Engineer: The target is a bacterial DUF1579 family protein, with this sequence: MIALSAITSLVGTWRGENQLWLAPGEPVRKSETTAEIEIVAHAQFTEMRYQWADEGHPQEGRIILGQSGDDVKAVWFDTWHMANQFMLCDGRVDGGAASVRGAYAAPPGPDWGWRVAFEPRGADAFRFTMYNITPDGQEFLAVEVLYSRTG

The starting design is a 90-residue minibinder: MSEDDKYELIVSREKDEDGNERVVFTIRRKEDGKSIKFRNPPDDELTEKVYDLASRLVRILNKPDRYYLEAQAAAIEIHIPIEEYRRANR

Folding the sequences together gives this model.
Amino acid sequence: MIALSAITSLVGTWRGENQLWLAPGEPVRKSETTAEIEIVAHAQFTEMRYQWADEGHPQEGRIILGQSGDDVKAVWFDTWHMANQFMLCDGRVDGGAASVRGAYAAPPGPDWGWRVAFEPRGADAFRFTMYNITPDGQEFLAVEVLYSRTG
Amino acid sequence: MSEDDKYELIVSREKDEDGNERVVFTIRRKEDGKSIKFRNPPDDELTEKVYDLASRLVRILNKPDRYYLEAQAAAIEIHIPIEEYRRANR
Repeated sequence: MIALSAITSLVGTWRGENQLWLAPGEPVRKSETTAEIEIVAHAQFTEMRYQWADEGHPQEGRIILGQSGDDVKAVWFDTWHMANQFMLCDGRVDGGAASVRGAYAAPPGPDWGWRVAFEPRGADAFRFTMYNITPDGQEFLAVEVLYSRTG
Repeated sequence: MSEDDKYELIVSREKDEDGNERVVFTIRRKEDGKSIKFRNPPDDELTEKVYDLASRLVRILNKPDRYYLEAQAAAIEIHIPIEEYRRANR
């Protein structure tokens, strides 16, 4: 039952164009991206592994999701965004979409939020997005990929 | 700024279309010259605030173990007050 979340419908291989904004109003940075989504750990979790590039330098990330009812817990890392650290995220599935949120330190002020979202677009596409969230709750789009299924 | 830093902060002055002097902060990667520019509105108090924020962003970018979420947060912190000023003075 838990393995039937919206993101389990995304099992397979994917290709798209990664769009990254360093800050609002900055030119978008584009790179090719591939992703693989699998059910792992005795069908108890789903993992997405993806590759991209920052100005030609290879980067990669992973997010592993567990689910209880509509509640989701995830572990995310990305070699550009997080260096050698990972982020614990909590969130929900809703209407076939999934969204999880974690936090990161940005001293000297309070922690910031970070949201990762999956929005299926039929069986063969989904939108993968990430947002910076200020301490007072404003969201700024940081990453967007429109993935198309390759397998 | 150390000579080993990969990013530098450049302060310059430009005139806008109305002839008003604007302070511009450029954060430039030395390796290839790619840069981010923050063009301040003509307001001295805002310009001083943005200088402090841009200096912090450059320090973050030059850390040996930099993590780019922190740099993105600092860049957004520069963007917000500039946009607030622009909305208030349209």

Analyst: All structures and binding effects here are model predictions, not experimental findings.

Engineer: In which direction do the binder substitutions K34Q, K37M, Y67W and A73Q together shift affinity?

Analyst: Sharply downward, by prediction, and the variant has no reliable bound structure. In the starting design, strand residue K34 forms a salt bridge with target E55, while K37 only grazes target E26. Loop residue Y67 rests on target Q85 and hydrogen-bonds to the target's A105 backbone. A73, in the second helix, sits against target Y104 and W112. Losing the charge pair or crowding those rings could each be costly.

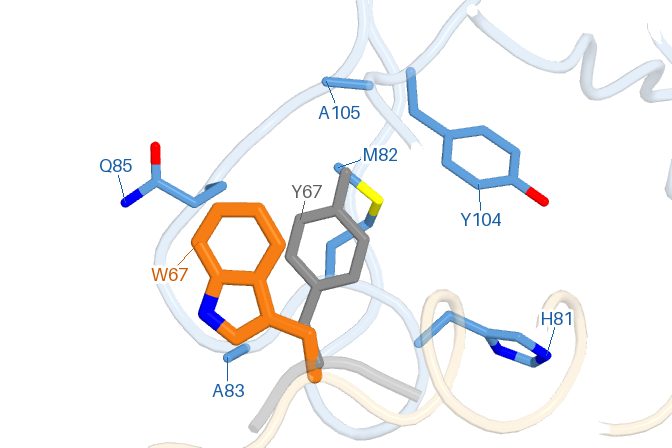
Y67W near target Q85 and A105, with the old side chain gray, the new one orange and target residues blue. Each close-up shows one of several predicted models, with close polar atoms joined by dashes; only those that persist from model to model count as bonds in the text.

Engineer: Should a variant with L69V, E70Y, Q72L and A73L bind worse than the parent sequence, meaning the best design so far?

Analyst: Yes, it is expected to bind far worse, with no dependable pose. All these positions lie in the second helix. L69 nestles among target H81, M82, Y104 and W114, where valine may fall short. Leucine cannot reproduce Q72's side-chain hydrogen bond to the target's W21 backbone. Positions 70 and 73 also gain bulk beside target Y104, so the blame cannot be divided.

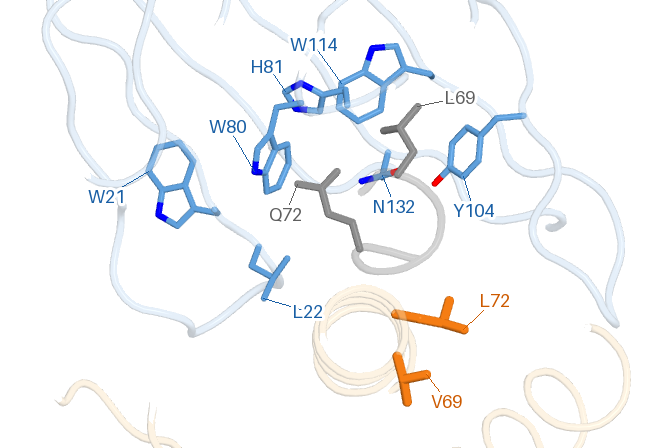
L69V and Q72L, overlaid on the parent pose, near target W21, W80 and Y104.

Engineer: Does binding improve with L69M, I76W and I80G?

Analyst: No, predicted binding declines steeply and no convincing complex emerges. Binder I76 fits among target P24, W112, N132 and F140, and I80 leans on that same F140. Tryptophan may overfill the first site, while glycine empties the second and tends to destabilize helices. The effect of L69M cannot be separated from theirs.

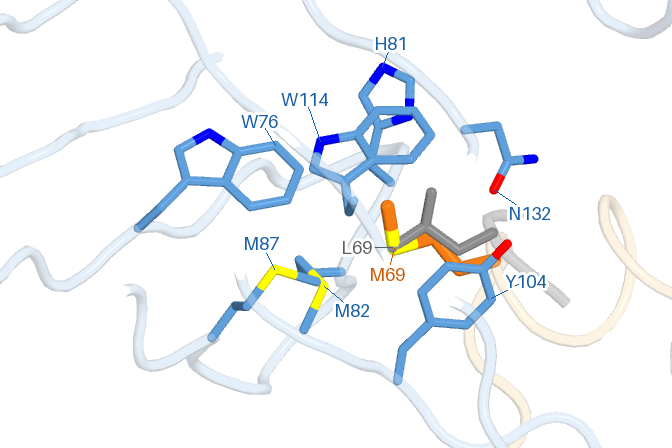
L69M near target W76, M82, M87 and W114.

Engineer: Which way does affinity move with I36R, Y68M and E70Q?

Analyst: Upward, by prediction, and this variant becomes the parent sequence. On the third strand, I36 lies against target L22 and E26; arginine gives up L22 but forms a salt bridge with E26. M68 keeps the tyrosine's contact with target W80 and adds packing and a backbone hydrogen bond with target H81. Q70 hydrogen-bonds to the target's A105 backbone, which E70 only brushes, and binder Q72 now reaches target W114. The new polar pairings plausibly help, though no substitution is isolated.

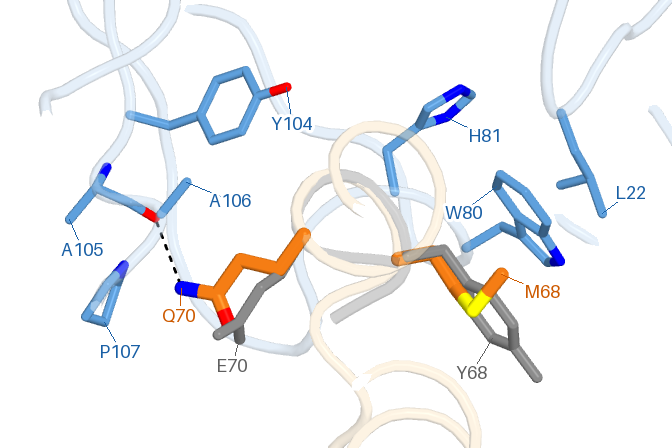
Y68M and E70Q near target W80, H81 and A105.

Engineer: Is Y67I expected to weaken binding?

Analyst: No, it should bind better, and it is carried forward. In the current parent sequence this loop tyrosine rests on target M82, as does the isoleucine replacing it. Binder M68 loses its packing against target H81, and Q72 its contact with target W114. The contacts do not explain the gain, but the aromatic ring is evidently dispensable.

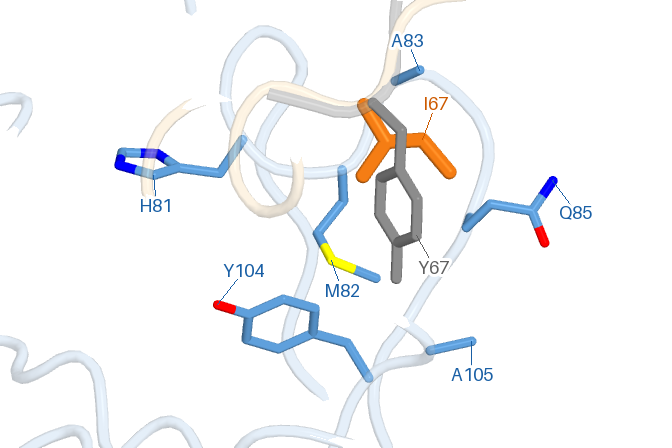
Y67I near target H81, M82 and A83.

Engineer: Is binding improved by D65N, L69M, Q72M and A75M?

Analyst: Yes, predicted binding improves, making this the new parent sequence. M69 retains the leucine's contacts, including backbone hydrogen bonds to target H81 and Y104, and extends to target W76 and M87. M72 gives up the hydrogen bond to target W21 but touches target W114 as well as L22 and W80. M75 adds target E26 to the alanine's contact with L22. Loop position 65 still just skims target A83. Flexible, nonpolar methionines probably fill this aromatic-rich surface more completely, though the credit belongs to the set.

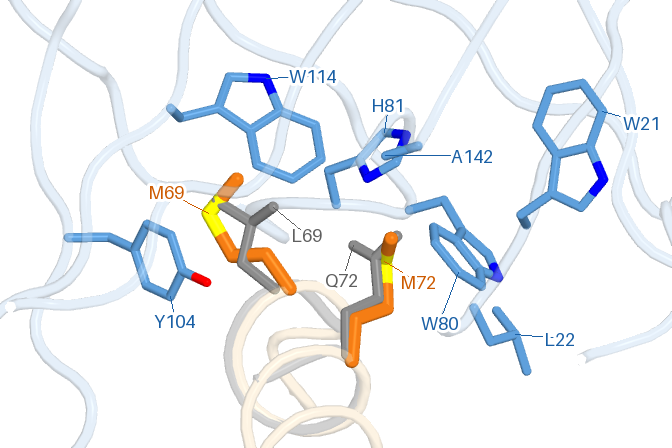
L69M and Q72M near target L22, W80, Y104 and W114.

Engineer: What direction does affinity take with S35A?

Analyst: Neither; it is likely about unchanged, and the parent sequence stays. Although position 35 lies between the interacting binder residues K34 and R36, neither serine nor alanine keeps contact with the target. Neighbors along a strand point in opposite directions, which may explain this.

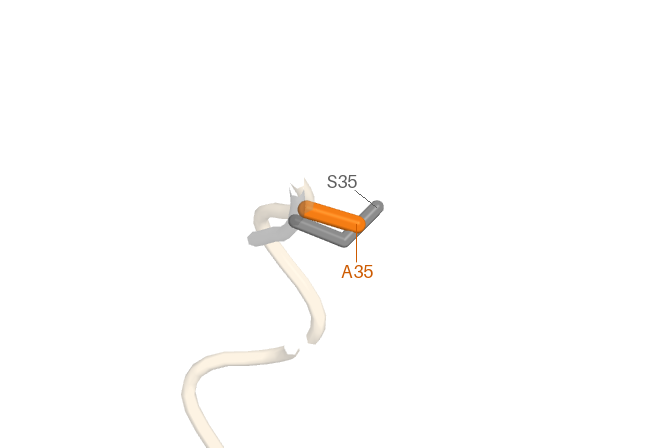
S35A, with no target residue close enough to draw.

Engineer: Should R36Q, I67G, M69G and M72Q together bind worse than the parent sequence?

Analyst: Yes, far worse in the model. Q36 holds only a hydrogen bond to target E26 in place of the salt bridge, and G67 barely reaches target M82. G69 keeps its backbone hydrogen bonds but loses all the methionine's packing. Q72 hydrogen-bonds to target W21 and N132 while letting go of W114. These hydrogen bonds apparently cannot make up for the lost nonpolar contact and charge pairing.

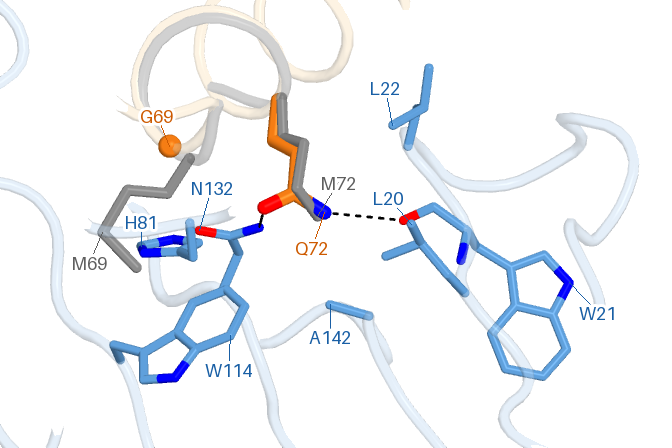
M72Q and M69G near target W21, H81, W114 and N132.

Engineer: Do E21D, E48Q and S55T improve binding?

Analyst: No, predicted binding is on a par, so they are not kept. Binder position 21 is in the second strand, and 48 and 55 are in the first helix. These are mild changes at sites with no lasting target contact before or after.

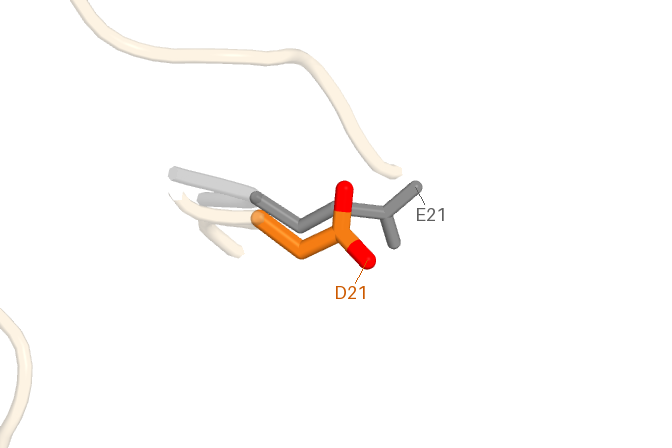
E21D, with no target residue within drawing range.

Engineer: Where do S12T, H79Y and I80L send affinity?

Analyst: Far downward, by prediction, with no trustworthy pose. Strand residue S12 has no stable target contact, so suspicion falls on the second helix. In the parent sequence, H79 lies against target P24 and hydrogen-bonds to its backbone, while I80 meets target F140. Tyrosine may be too long to preserve that bond, and leucine branches differently from isoleucine.

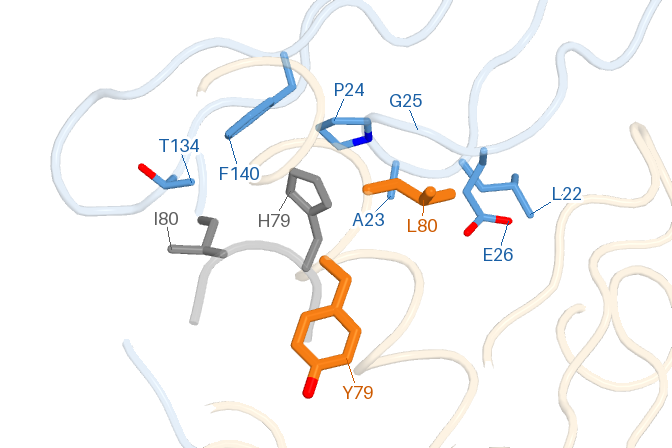
I80L and H79Y, overlaid on the parent pose, near target P24 and F140.

Engineer: Would R36M, R66E and M69A make binding worse?

Analyst: Yes, much worse is the expectation, and the binder cannot be placed reliably. Methionine at 36 has no charge to pair with target E26, and alanine at 69 is too short to fill the target pocket lined by W76, M87 and W114. R66E reverses a loop charge that only grazes target W80 and A83, making it a less obvious suspect.

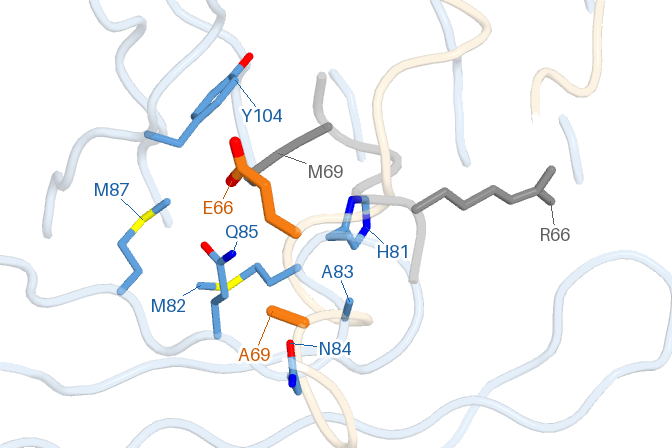
M69A and R66E, overlaid on the parent pose, near target H81, A83 and M87.

Engineer: Is there an improvement with R66Q, I76R and E77I?

Analyst: No, modelled binding falls greatly, without a credible complex. Binder I76 now contacts target A23, W112, N132 and F140, a largely nonpolar site that probably accommodates a long, charged arginine poorly. E77I also alters a side chain lying on target W112, while R66Q is peripheral.

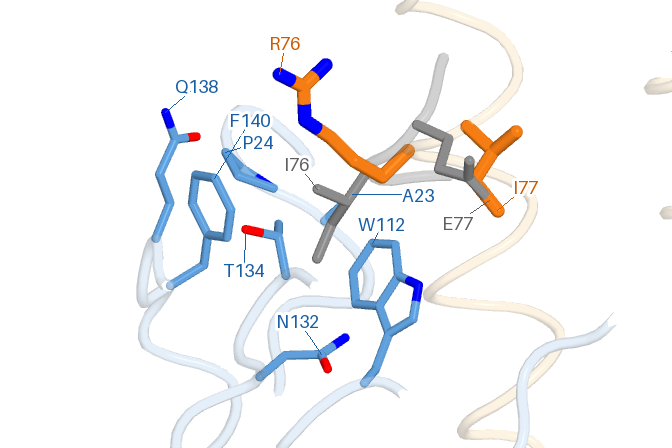
I76R and E77I near target W112, N132 and F140.

Engineer: How does K6P shift affinity?

Analyst: It likely stays about level, and the parent sequence is retained. Proline restricts the backbone, but this binder loop seems to tolerate it, and neither residue engages the target steadily.

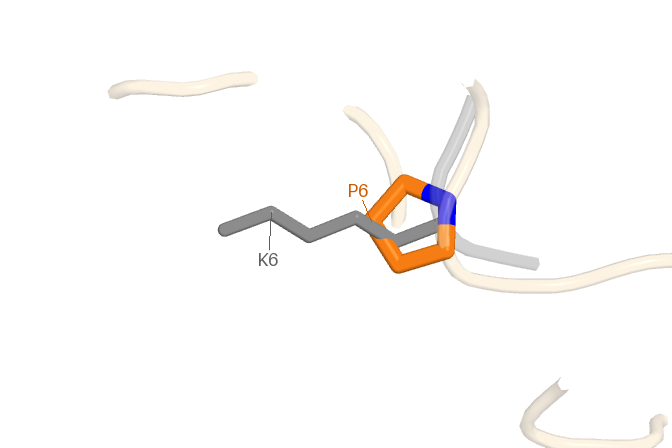
K6P, with no target residue near enough to show.

Engineer: Should A73I, I76V and I80W bind worse than the parent sequence?

Analyst: Yes, the predicted loss is large. I73 adds target A106 to its contacts with Y104 and W112, but V76 loses target N132, and W80 of the binder meets target Q138 instead of F140. Elsewhere, binder M68 and M69 lose backbone hydrogen bonds to target H81 and Y104, respectively, and H79 stops packing against target P24. Such scattered losses suggest that the altered side chains unseat the helix.

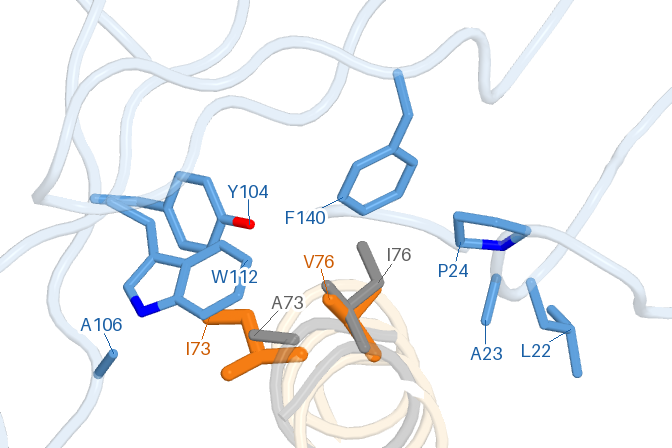
I76V and A73I near target Y104, A106, W112 and F140.

Engineer: Does M69E improve binding?

Analyst: No, predicted binding declines drastically, and no reliable pose remains. Here a single substitution is responsible. Glutamate is close to methionine in length, but it would bring a negative charge among target W76, M82, M87, Y104 and W114. The likely cost is stripping water from that charge in a hydrophobic pocket.

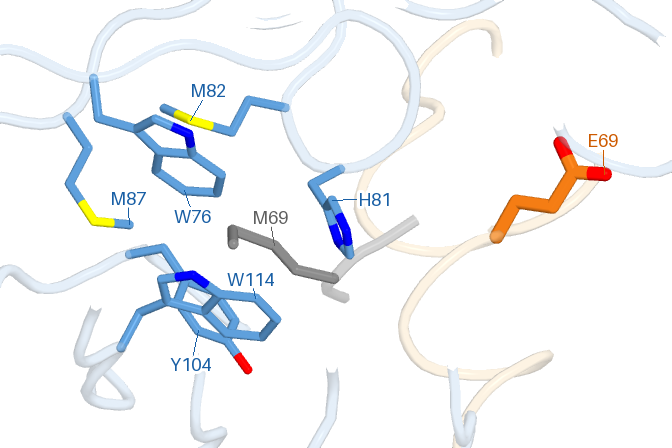
M69E, overlaid on the parent pose, near target W76, M87 and W114.

Engineer: Which way do R36Y, M69N, M75R and H79Y push affinity?

Analyst: Strongly downward, by prediction, leaving the binding mode unresolved. Asparagine is short and polar for the pocket around binder position 69. Y36 cannot form the salt bridge to target E26, and Y79 endangers the hydrogen bond to target P24. R75 might pair with E26, but it replaces a nonpolar partner for target L22.

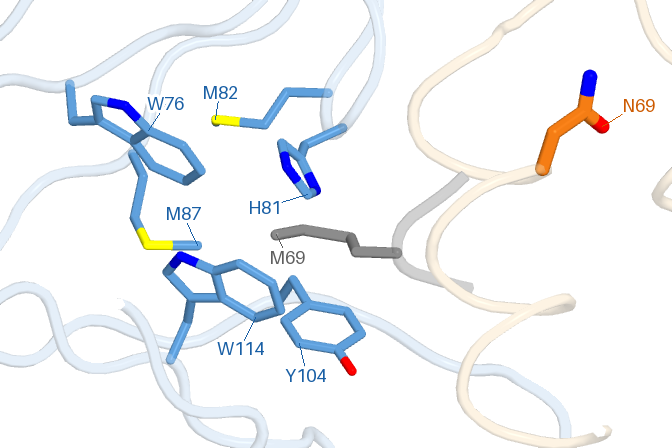
M69N, overlaid on the parent pose, near target M82, Y104 and W114.

Engineer: Is a variant with A73L, M75K and I76Q likely to bind worse?

Analyst: Yes, it should bind far worse, and it has no dependable pose. K75 and Q76 put charged or polar groups where the parent sequence covers target L22, W112 and F140 with nonpolar ones. L73 may crowd target Y104 and W112. Every enlargement of A73 so far accompanies a large predicted loss, though always with other substitutions.

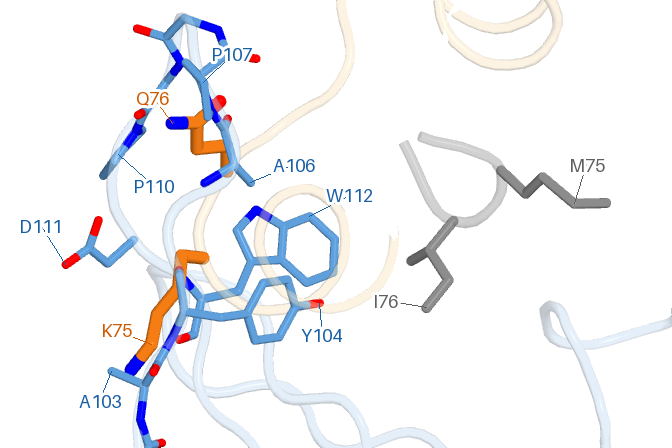
I76Q and M75K, overlaid on the parent pose, with target Y104, P108 and W112.

Engineer: Is binding better with R29Y, R36E, I76L and H79Y?

Analyst: No, it is predicted to be much poorer, with no convincing complex. R29Y removes the second strand's salt bridge to target E55, and R36E sets a negative charge beside target E26. I76L reshapes the side chain against target W112 and F140, and H79Y again changes the partner of target P24. The electrostatic changes are plausible causes, but none is isolated.

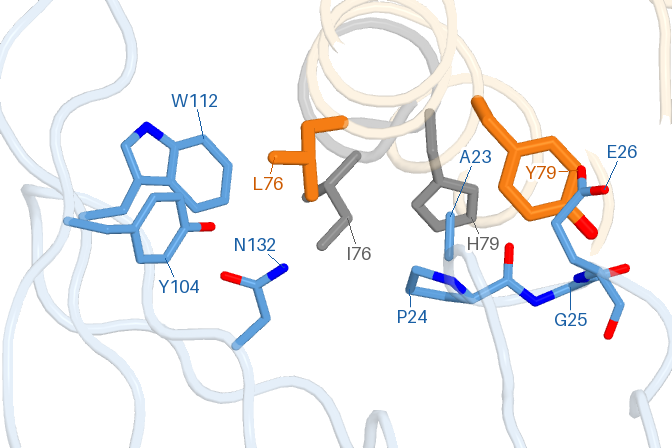
I76L and H79Y, overlaid on the parent pose, near target P24, W112 and N132.

Engineer: Which design is best overall?

Analyst: The one carrying I36R, D65N, Y67I, Y68M, L69M, E70Q, Q72M and A75M. It is predicted to bind far better than the starting design, and its interface is modelled with confidence.

Its sequence is: MSEDDKYELIVSREKDEDGNERVVFTIRRKEDGKSRKFRNPPDDELTEKVYDLASRLVRILNKPNRIMMQAMAAMIEIHIPIEEYRRANR

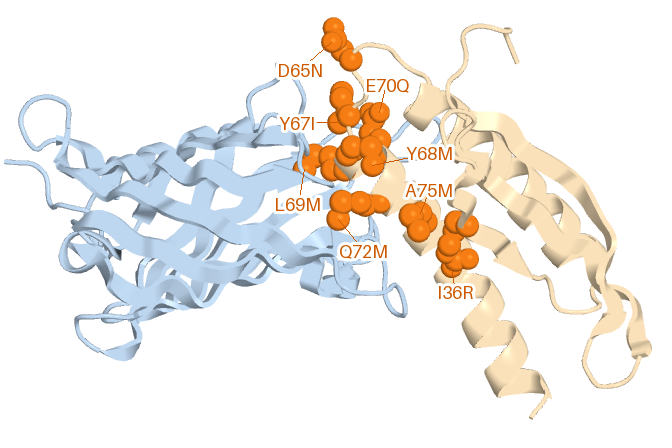
The final complex, with the target pale blue, the binder pale orange and side chains that differ from the start as orange spheres.

Engineer: What does this target want from a binder?

Analyst: The predictions favor a largely nonpolar helix face laid across the target's aromatic residues. Binder position 69 suits a long, uncharged side chain, with methionine reaching target W76, M87 and W114. Methionines at 68, 72 and 75 cover target W80 and L22, and isoleucine at 67 meets target M82. Further along, the favored arrangement is small A73 against target Y104 and W112, E77 on W112, and isoleucines at 76 and 80 on target F140.

Around that core, the models favor positive charges at binder positions 29 and 34 for target E55, and at 36 for target E26. Binder Q70 and H79 supply hydrogen bonds to the target backbone at A105 and P24.

The clearest thing to avoid is a negative charge at binder position 69. Shrinking that residue, enlarging 73, replacing 76, 79 or 80, and removing the salt bridges also accompany large predicted losses, but only in combinations, so those warnings are less certain individually. The changes confined to positions away from the target make little predicted difference.